Designing a minibinder for the bacterial ribosomal silencing factor RsfS

Target sequence: MAKKNPPKLTRKNLPQEVKLSVKASQDKKAEDIIVLDLRDISSFTDFFVIVTGNSTRQNTAIYESIEQELKKGRLMPIGVEGRNLAEWILIDYGSFVVHVFSKQARGYYSLEKLWGDAPRLSYAGH

Starting binder: MSKYLKAVKKVIEMLKKDEIRGPLVKLLEKIAAKMETMTEEESKKTVEKLANVYDAVRKEYDEL

Structure prediction before any mutation:
Amino acid sequence: MAKKNPPKLTRKNLPQEVKLSVKASQDKKAEDIIVLDLRDISSFTDFFVIVTGNSTRQNTAIYESIEQELKKGRLMPIGVEGRNLAEWILIDYGSFVVHVFSKQARGYYSLEKLWGDAPRLSYAGH
Amino acid sequence: MSKYLKAVKKVIEMLKKDEIRGPLVKLLEKIAAKMETMTEEESKKTVEKLANVYDAVRKEYDEL
């Protein structure tokens, strides 16, 4: 019997709020943007959006851009962690989670390795 | 409570005592909450993945 197979992961068939998170990240020149599809894995959320800034100030700007953009559609995070240090900011929207990392923190915490078997979209270079 | 879930919760408590690791603690808390509805096989796979990435989880897993 075939396992659960969600629709093929494409940029166009991502939920609108996930697309907006990516766009808001790009607007602040976030790097190494990926989306992990967790829907077919026993997981607590449907998607991870993982992005990288080059400084804690840029990470804060990326976070604020995402929050402001999604607020226009009346979507508020359930919780936000890591704002003070801004080496890793976790933004929990329930159905998806956004991770804004410095390069060093992204390598150290290795979330992509944890879910290395998840389908993914890469926005490398935009 | 599954021994795998107990191991993850123990790591969460140690991280809270050691220093402020808000995003990692939150992530592990969400994983632990999901593990309450997992089969034992799913829970084992989850902890194995965590152990491959985080030494604190590896230590607790190896003691099971």
């Amino acid at each position: 019997m075939a396992k659960k197979n969600p629709p093929k992961l494409t940029r166009k068939n991502l939920p609108q709020e996930v697309k907006l998170s990516v766009k808001a990240s790009q607007d602040k020149k976030a790097e190494d943007i990926i989306v992990l599809d967790l829907r077919d894995i026993s997981s607590f959320t449907d998607f991870f959006v993982i992005v990288t800034g080059n400084s804690t100030r840029q990470n804060t700007a990326i976070y604020e851009s995402i929050e402001q953009e999604l607020k226009k559609g009346r979507l508020m995070p359930i919780g936000v962690e890591g704002r003070n240090l801004a080496e890793w900011i976790l933004i929990d929207y329930g159905s998806f989670v956004v991770h804004v990392f410095s390069k060093q923190a992204r390598g150290y915490y290795s979330l992509e390795k944890l879910w290395g078997d998840a389908p993914r979209l890469s926005y490398a270079g935009h | 409570m599954s021994k795998y879930l107990k191991a993850v919760k123990k790591v969460i408590e140690m991280l809270k005592k050691d220093e402020i690791r808000g995003p990692l603690v939150k992530l592990l808390e969400k994983i632990a909450a999901k593990m309450e509805t997992m089969t034992e096989e799913e829970s084992k796979k989850t902890v194995e993945k965590l152990a491959n990435v985080y030494d604190a989880v590896r230590k607790e897993y190896d003691e099971l």

All structures and binding effects described here come from computation rather than measurement.

1. What happens with the binder swaps P23→V and L24→W, given that P23 rests on the target's E81, G82, W88 and L90, and L24 on its W88 and Y109? The pair is predicted to diminish binding sharply. The mutant cannot be placed reliably on the target, and neither swap can yet be singled out.

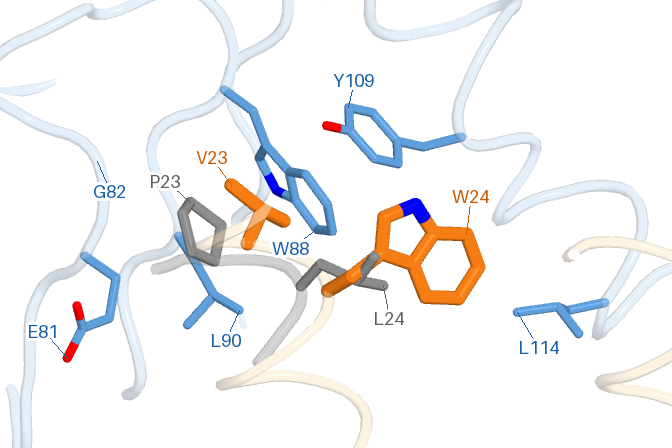
P23→V and L24→W overlaid on the baseline pose near target W88 and Y109, with old side chains gray, new ones orange and target residues blue. In every panel, a dashed line is a polar contact in that particular model; the text counts only contacts that most of the models share.

2. What does L24→W do alone, replacing the leucine against target W88 and Y109? Predicted binding is essentially unchanged, so the starting design remains the baseline. Tryptophan touches both aromatic residues too, which suggests that the previous loss came from P23→V or from the combination.

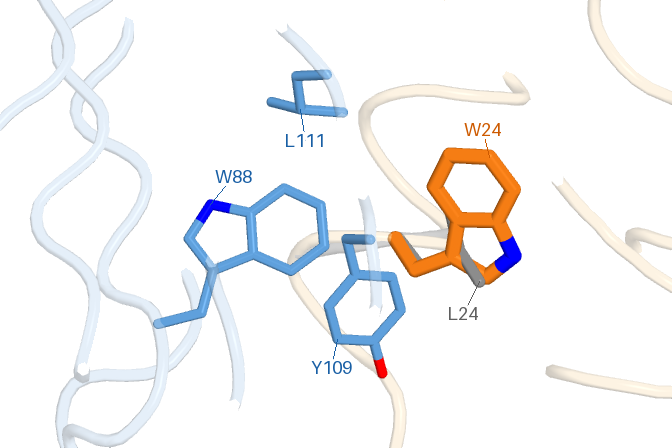
L24→W beside target W88, Y109 and L111.

3. Binder K30 lies against target F44 and D92 and forms a salt bridge with the latter, so how does K30→H fare? It underperforms in silico. Histidine keeps the F44 contact and hydrogen-bonds to D92, but being mostly uncharged, it probably suits that carboxylate less well. Binder K34 also loses target F44, and binder K49 loses its salt bridge to target D117.

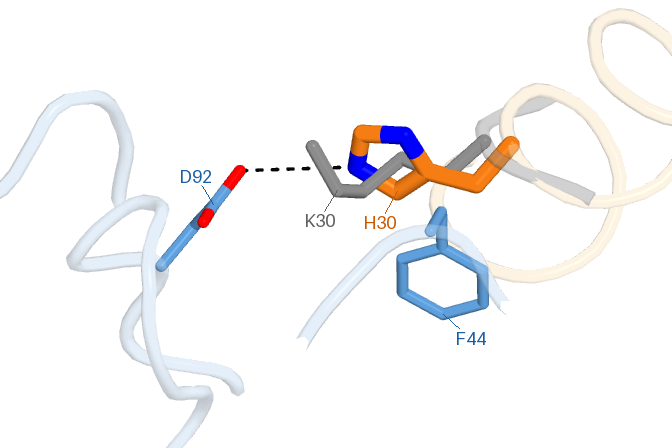
K30→H with target F44 and D92.

4. What is the effect of K49→V, which replaces the lysine paired with target D117? It is expected to reduce affinity. Valine touches target L114 instead, and that small hydrophobic contact apparently does not repay the lost charge pair.

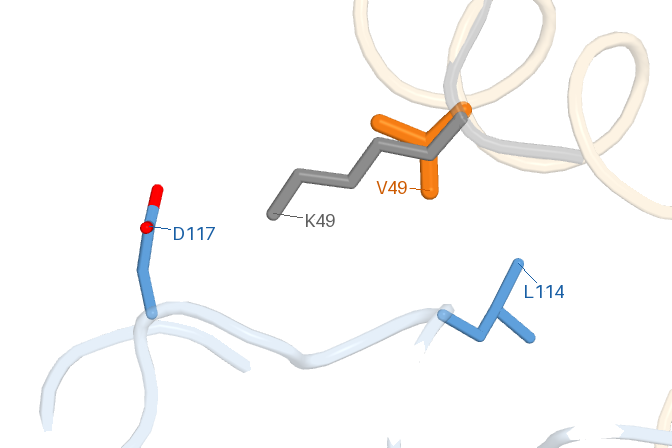
K49→V near target L114 and D117.

5. How does K49→D, at the same salt bridge, combine with L27→A, where leucine nestles among target F44, W88, L111 and W115? The predicted effect is strongly negative, and no dependable bound structure emerges. Alanine may leave a hydrophobic pocket underfilled, while aspartate may repel target D117, but their shares cannot be separated.

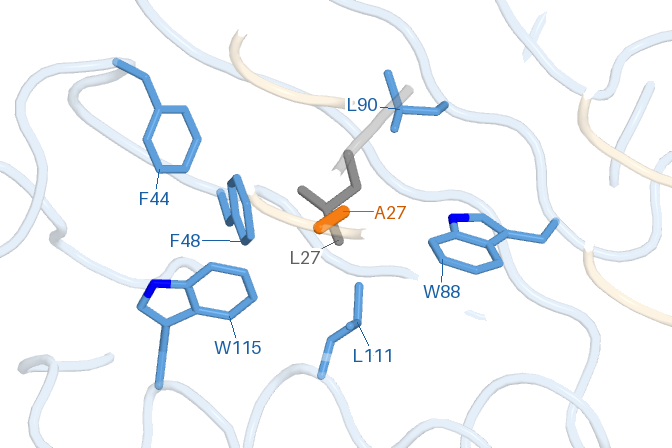
L27→A among target F44, W88, L111 and W115.

6. What about P23→L with L24→V, changing two binder neighbors that both contact target W88? This mutant underperforms badly in silico and has no convincing placement. Leucine may crowd the proline's site, and valine is less suited to a helix than the leucine it replaces, though neither explanation is tested alone.

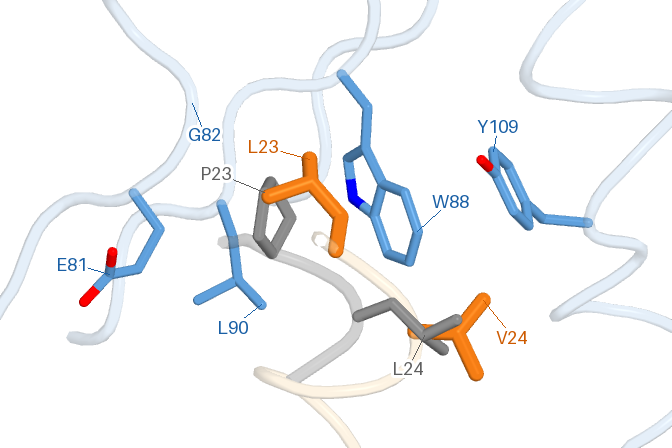
P23→L and L24→V with target E81, G82, W88, L90 and Y109.

7. How does P23→V behave by itself, where proline meets target E81, G82, W88 and L90? It is predicted to diminish binding, though less severely than when paired with L24→W. Valine keeps the other contacts but misses G82, and binder K26 loses target L90. Proline's compact ring seems to fit this surface more closely.

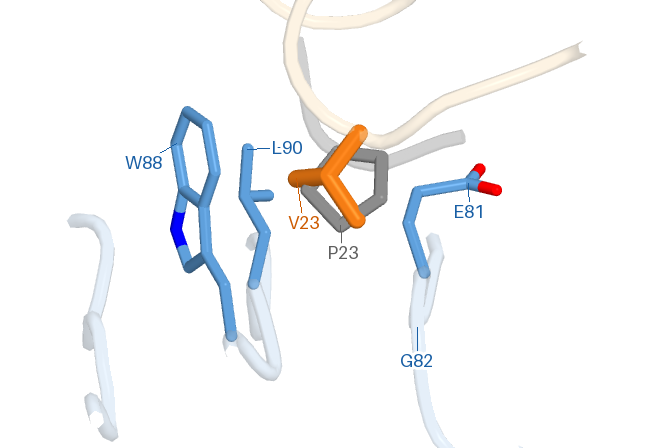
P23→V against target E81, G82, W88 and L90.

8. What if P23→F brings an aromatic ring to that same patch around target W88? The swap is expected to reduce affinity greatly. No reliable complex is obtained, plausibly because phenylalanine is too bulky for a spot where the binder's helix approaches the target's strands closely.

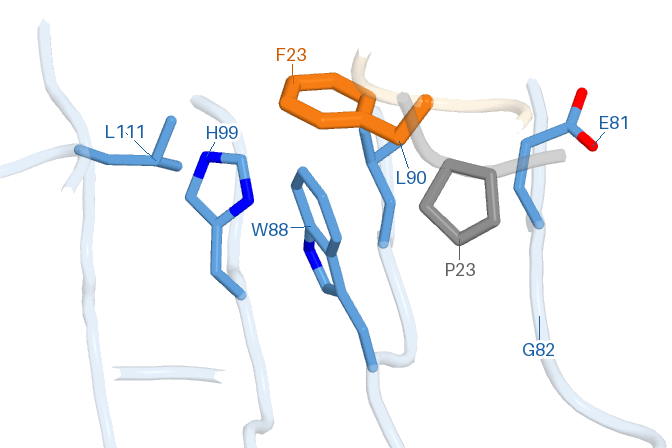
P23→F with target E81, G82, W88, L90 and H99.

9. What follows from L27→Y and K34→Y, replacing the leucine in the hydrophobic pocket and a lysine that lies on target S43 and F44? The predicted effect is negative. Y34 retains the lysine's partners, while Y27 keeps target W88 and L111, trades F44 for F48 and L114, and hydrogen-bonds to W115. Binder I31, K49 and V53 lose their respective interactions with target W115, D117 and K113. The larger ring at 27 may shift the binder, but the swap at 34 could also contribute.

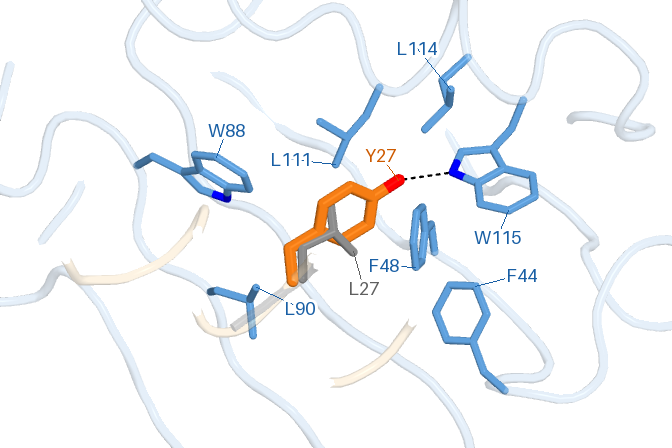
L27→Y among target F44, F48, W88, L111, L114 and W115.

10. Binder Y54 leans on target Y109 and hydrogen-bonds to its backbone, so what does Y54→Q do? It is predicted to diminish binding. Glutamine only grazes Y109, and binder L24 loses contact with that residue too. Tyrosine probably supplies a combination of reach and flat surface that glutamine lacks.

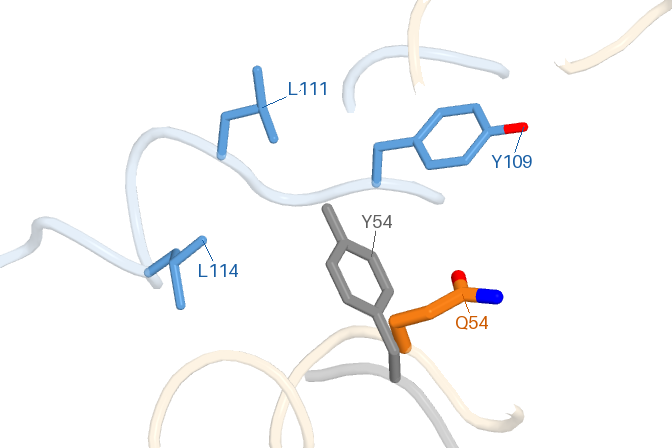
Y54→Q near target Y109, L111 and L114.

11. How does K26→Y fare, where lysine lies along target E81 and L90? It outperforms the starting design in silico and becomes the baseline. Tyrosine keeps both contacts, extends to target G79 and D92, and hydrogen-bonds to D92. Binder K30 no longer presses against D92 but retains the salt bridge. The gain likely reflects a ring that covers more of the target's strands while offering a hydroxyl to the carboxylate.

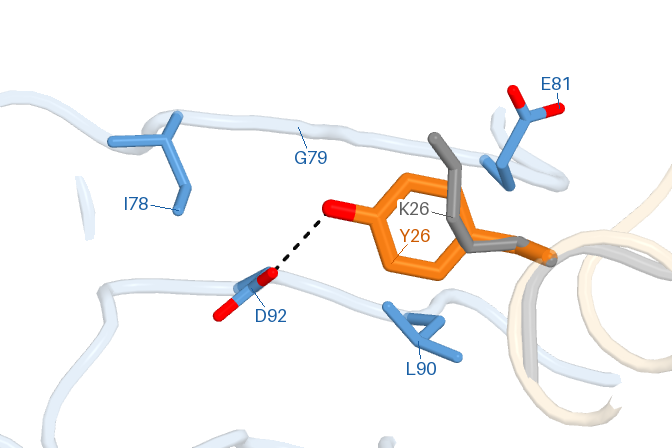
K26→Y with target G79, E81, L90 and D92.

12. Does V47→A matter, at a binder helix position with no lasting target contact? The predicted effect is neutral, and the swap is not kept. Alanine also stays clear of the target, so the interface probably has little to gain or lose.

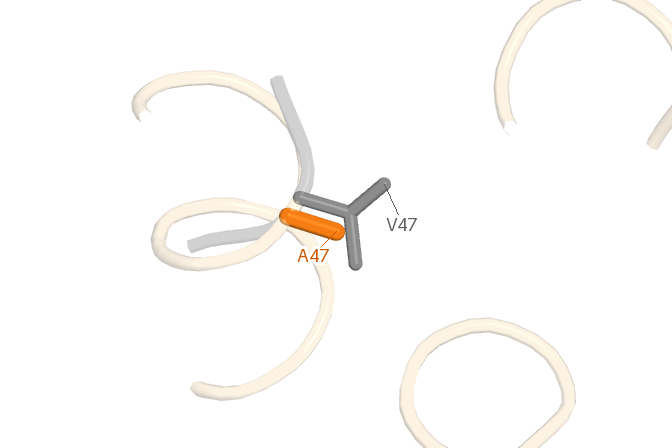
V47→A, with no target residue near enough to draw.

13. What about I20→K, at another binder position without a consistent target contact? It is predicted to boost binding and joins Y26 in the baseline. Lysine merely brushes target L85 and Y109, so the contacts do not explain the gain.

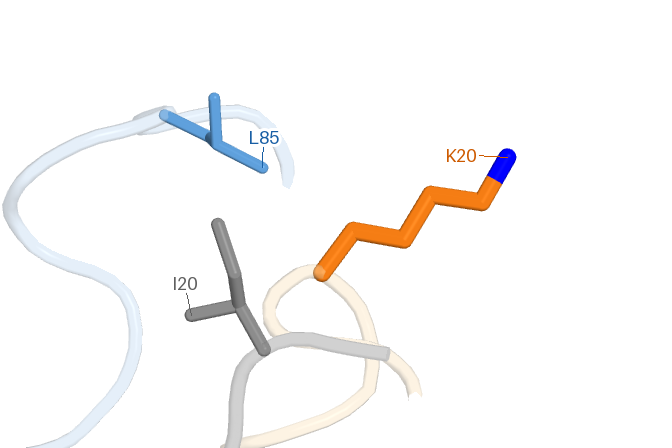
I20→K near target L85, with the old binder overlaid on the new pose.

14. What happens when P23→F, at the proline beside target G82 and W88, accompanies L50→Y, whose leucine touches target L114? The predicted effect is strongly negative, with no trustworthy bound arrangement. P23→F alone did likewise on the starting design and may suffice here, leaving the effect of L50→Y unknown.

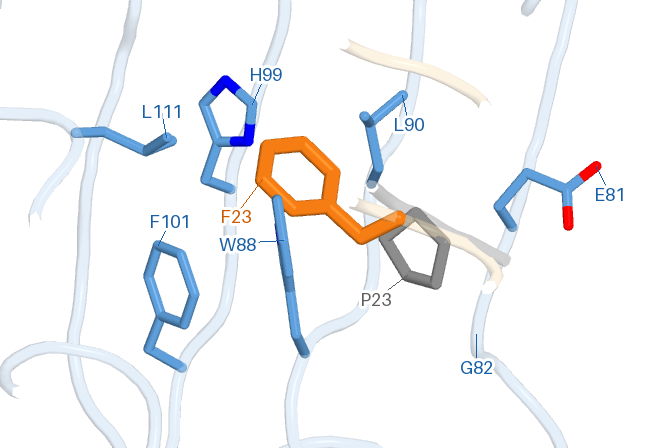
P23→F overlaid on the baseline pose near target E81, G82, W88 and L90.

15. How does Y54→R, a long charged side chain, compare with the tyrosine bonded to the backbone of target Y109? It is expected to reduce affinity. Arginine finds no stable partner, and binder L24, L27 and V53 lose target Y109, W115 and K113, respectively. As with glutamine, removing the tyrosine appears to loosen other parts of the interface.

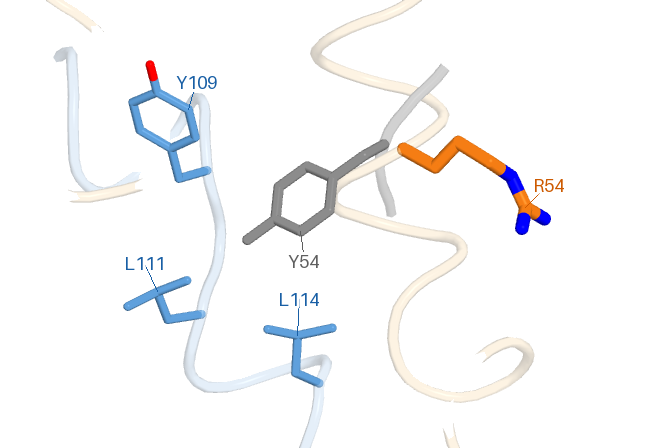
Y54→R beside target Y109, L111 and L114.

16. What comes of pairing L27→I, in the pocket of target F44, W88, L111 and W115, with A56→F, where alanine makes no regular target contact? The pair is expected to enhance affinity, and both swaps enter the baseline. Isoleucine keeps F44, W88 and L111, gives up W115, and reaches target L90 and H99. F56 remains off the interface. A better pocket fit is the likelier explanation, although an indirect effect of F56 cannot be excluded.

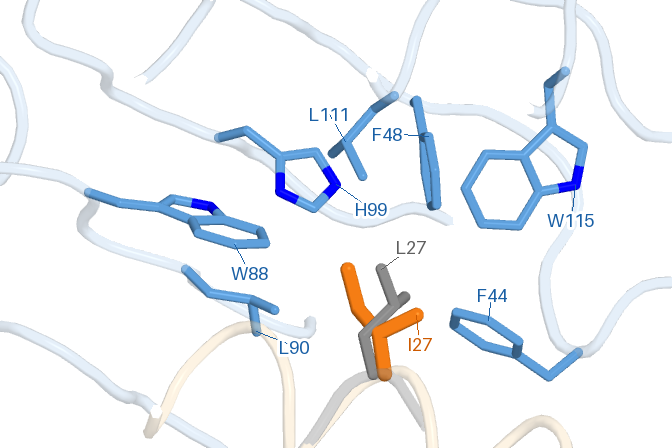
L27→I among target F44, W88, L90, H99, L111 and W115.

17. What does the small, polar swap P23→N do where proline contacts target E81, G82, W88 and L90? It underperforms the baseline in silico. Asparagine keeps E81 and W88 and hydrogen-bonds to the W88 backbone, but loses G82 and L90. Binder R21 also loses its hydrogen bond to target Y109, while binder L24 and I27 part from target W88 and L111, respectively. The added bond apparently cannot replace proline's close fit.

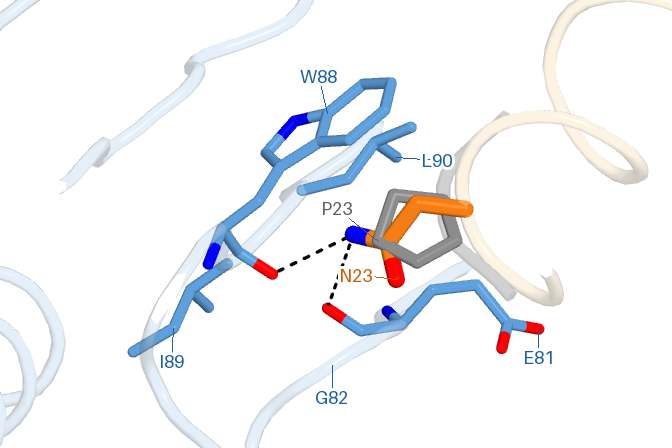
P23→N with target E81, G82, W88 and L90.

The best design overall is mutant 16, which carries I20→K, K26→Y, L27→I and A56→F and outperforms the start in silico by a wide margin.

Final binder: MSKYLKAVKKVIEMLKKDEKRGPLVYILEKIAAKMETMTEEESKKTVEKLANVYDFVRKEYDEL

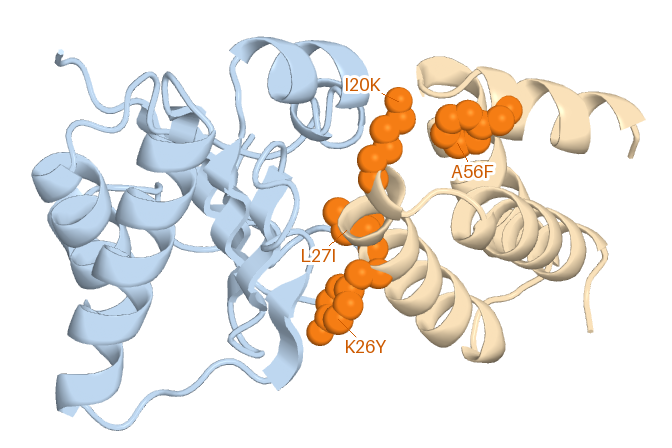
The whole final complex, with the target pale blue, the binder pale orange and side chains that differ from the start as orange spheres.

The predictions favor a binder helix that fits closely against the target's strands and the hydrophobic pocket around F44 and W88. On the binder, they prefer proline at 23, tyrosine at 26 and lysine at 30, the latter two engaging target D92. Position 27 suits a branched aliphatic side chain, with isoleucine doing best, though only tested alongside F56. Position 24 accepts leucine or tryptophan, and tyrosine at 54 holds target Y109. Lysine at 20 helps for unclear reasons. Lysine at 49 is preferred to valine in the starting design, although its salt bridge is absent from the final model.

The predictions argue against replacing binder P23, especially with a bulky residue, against histidine at 30, and against glutamine or arginine at 54. Alanine and tyrosine at 27 also look unfavorable, though each was tried only with a second swap.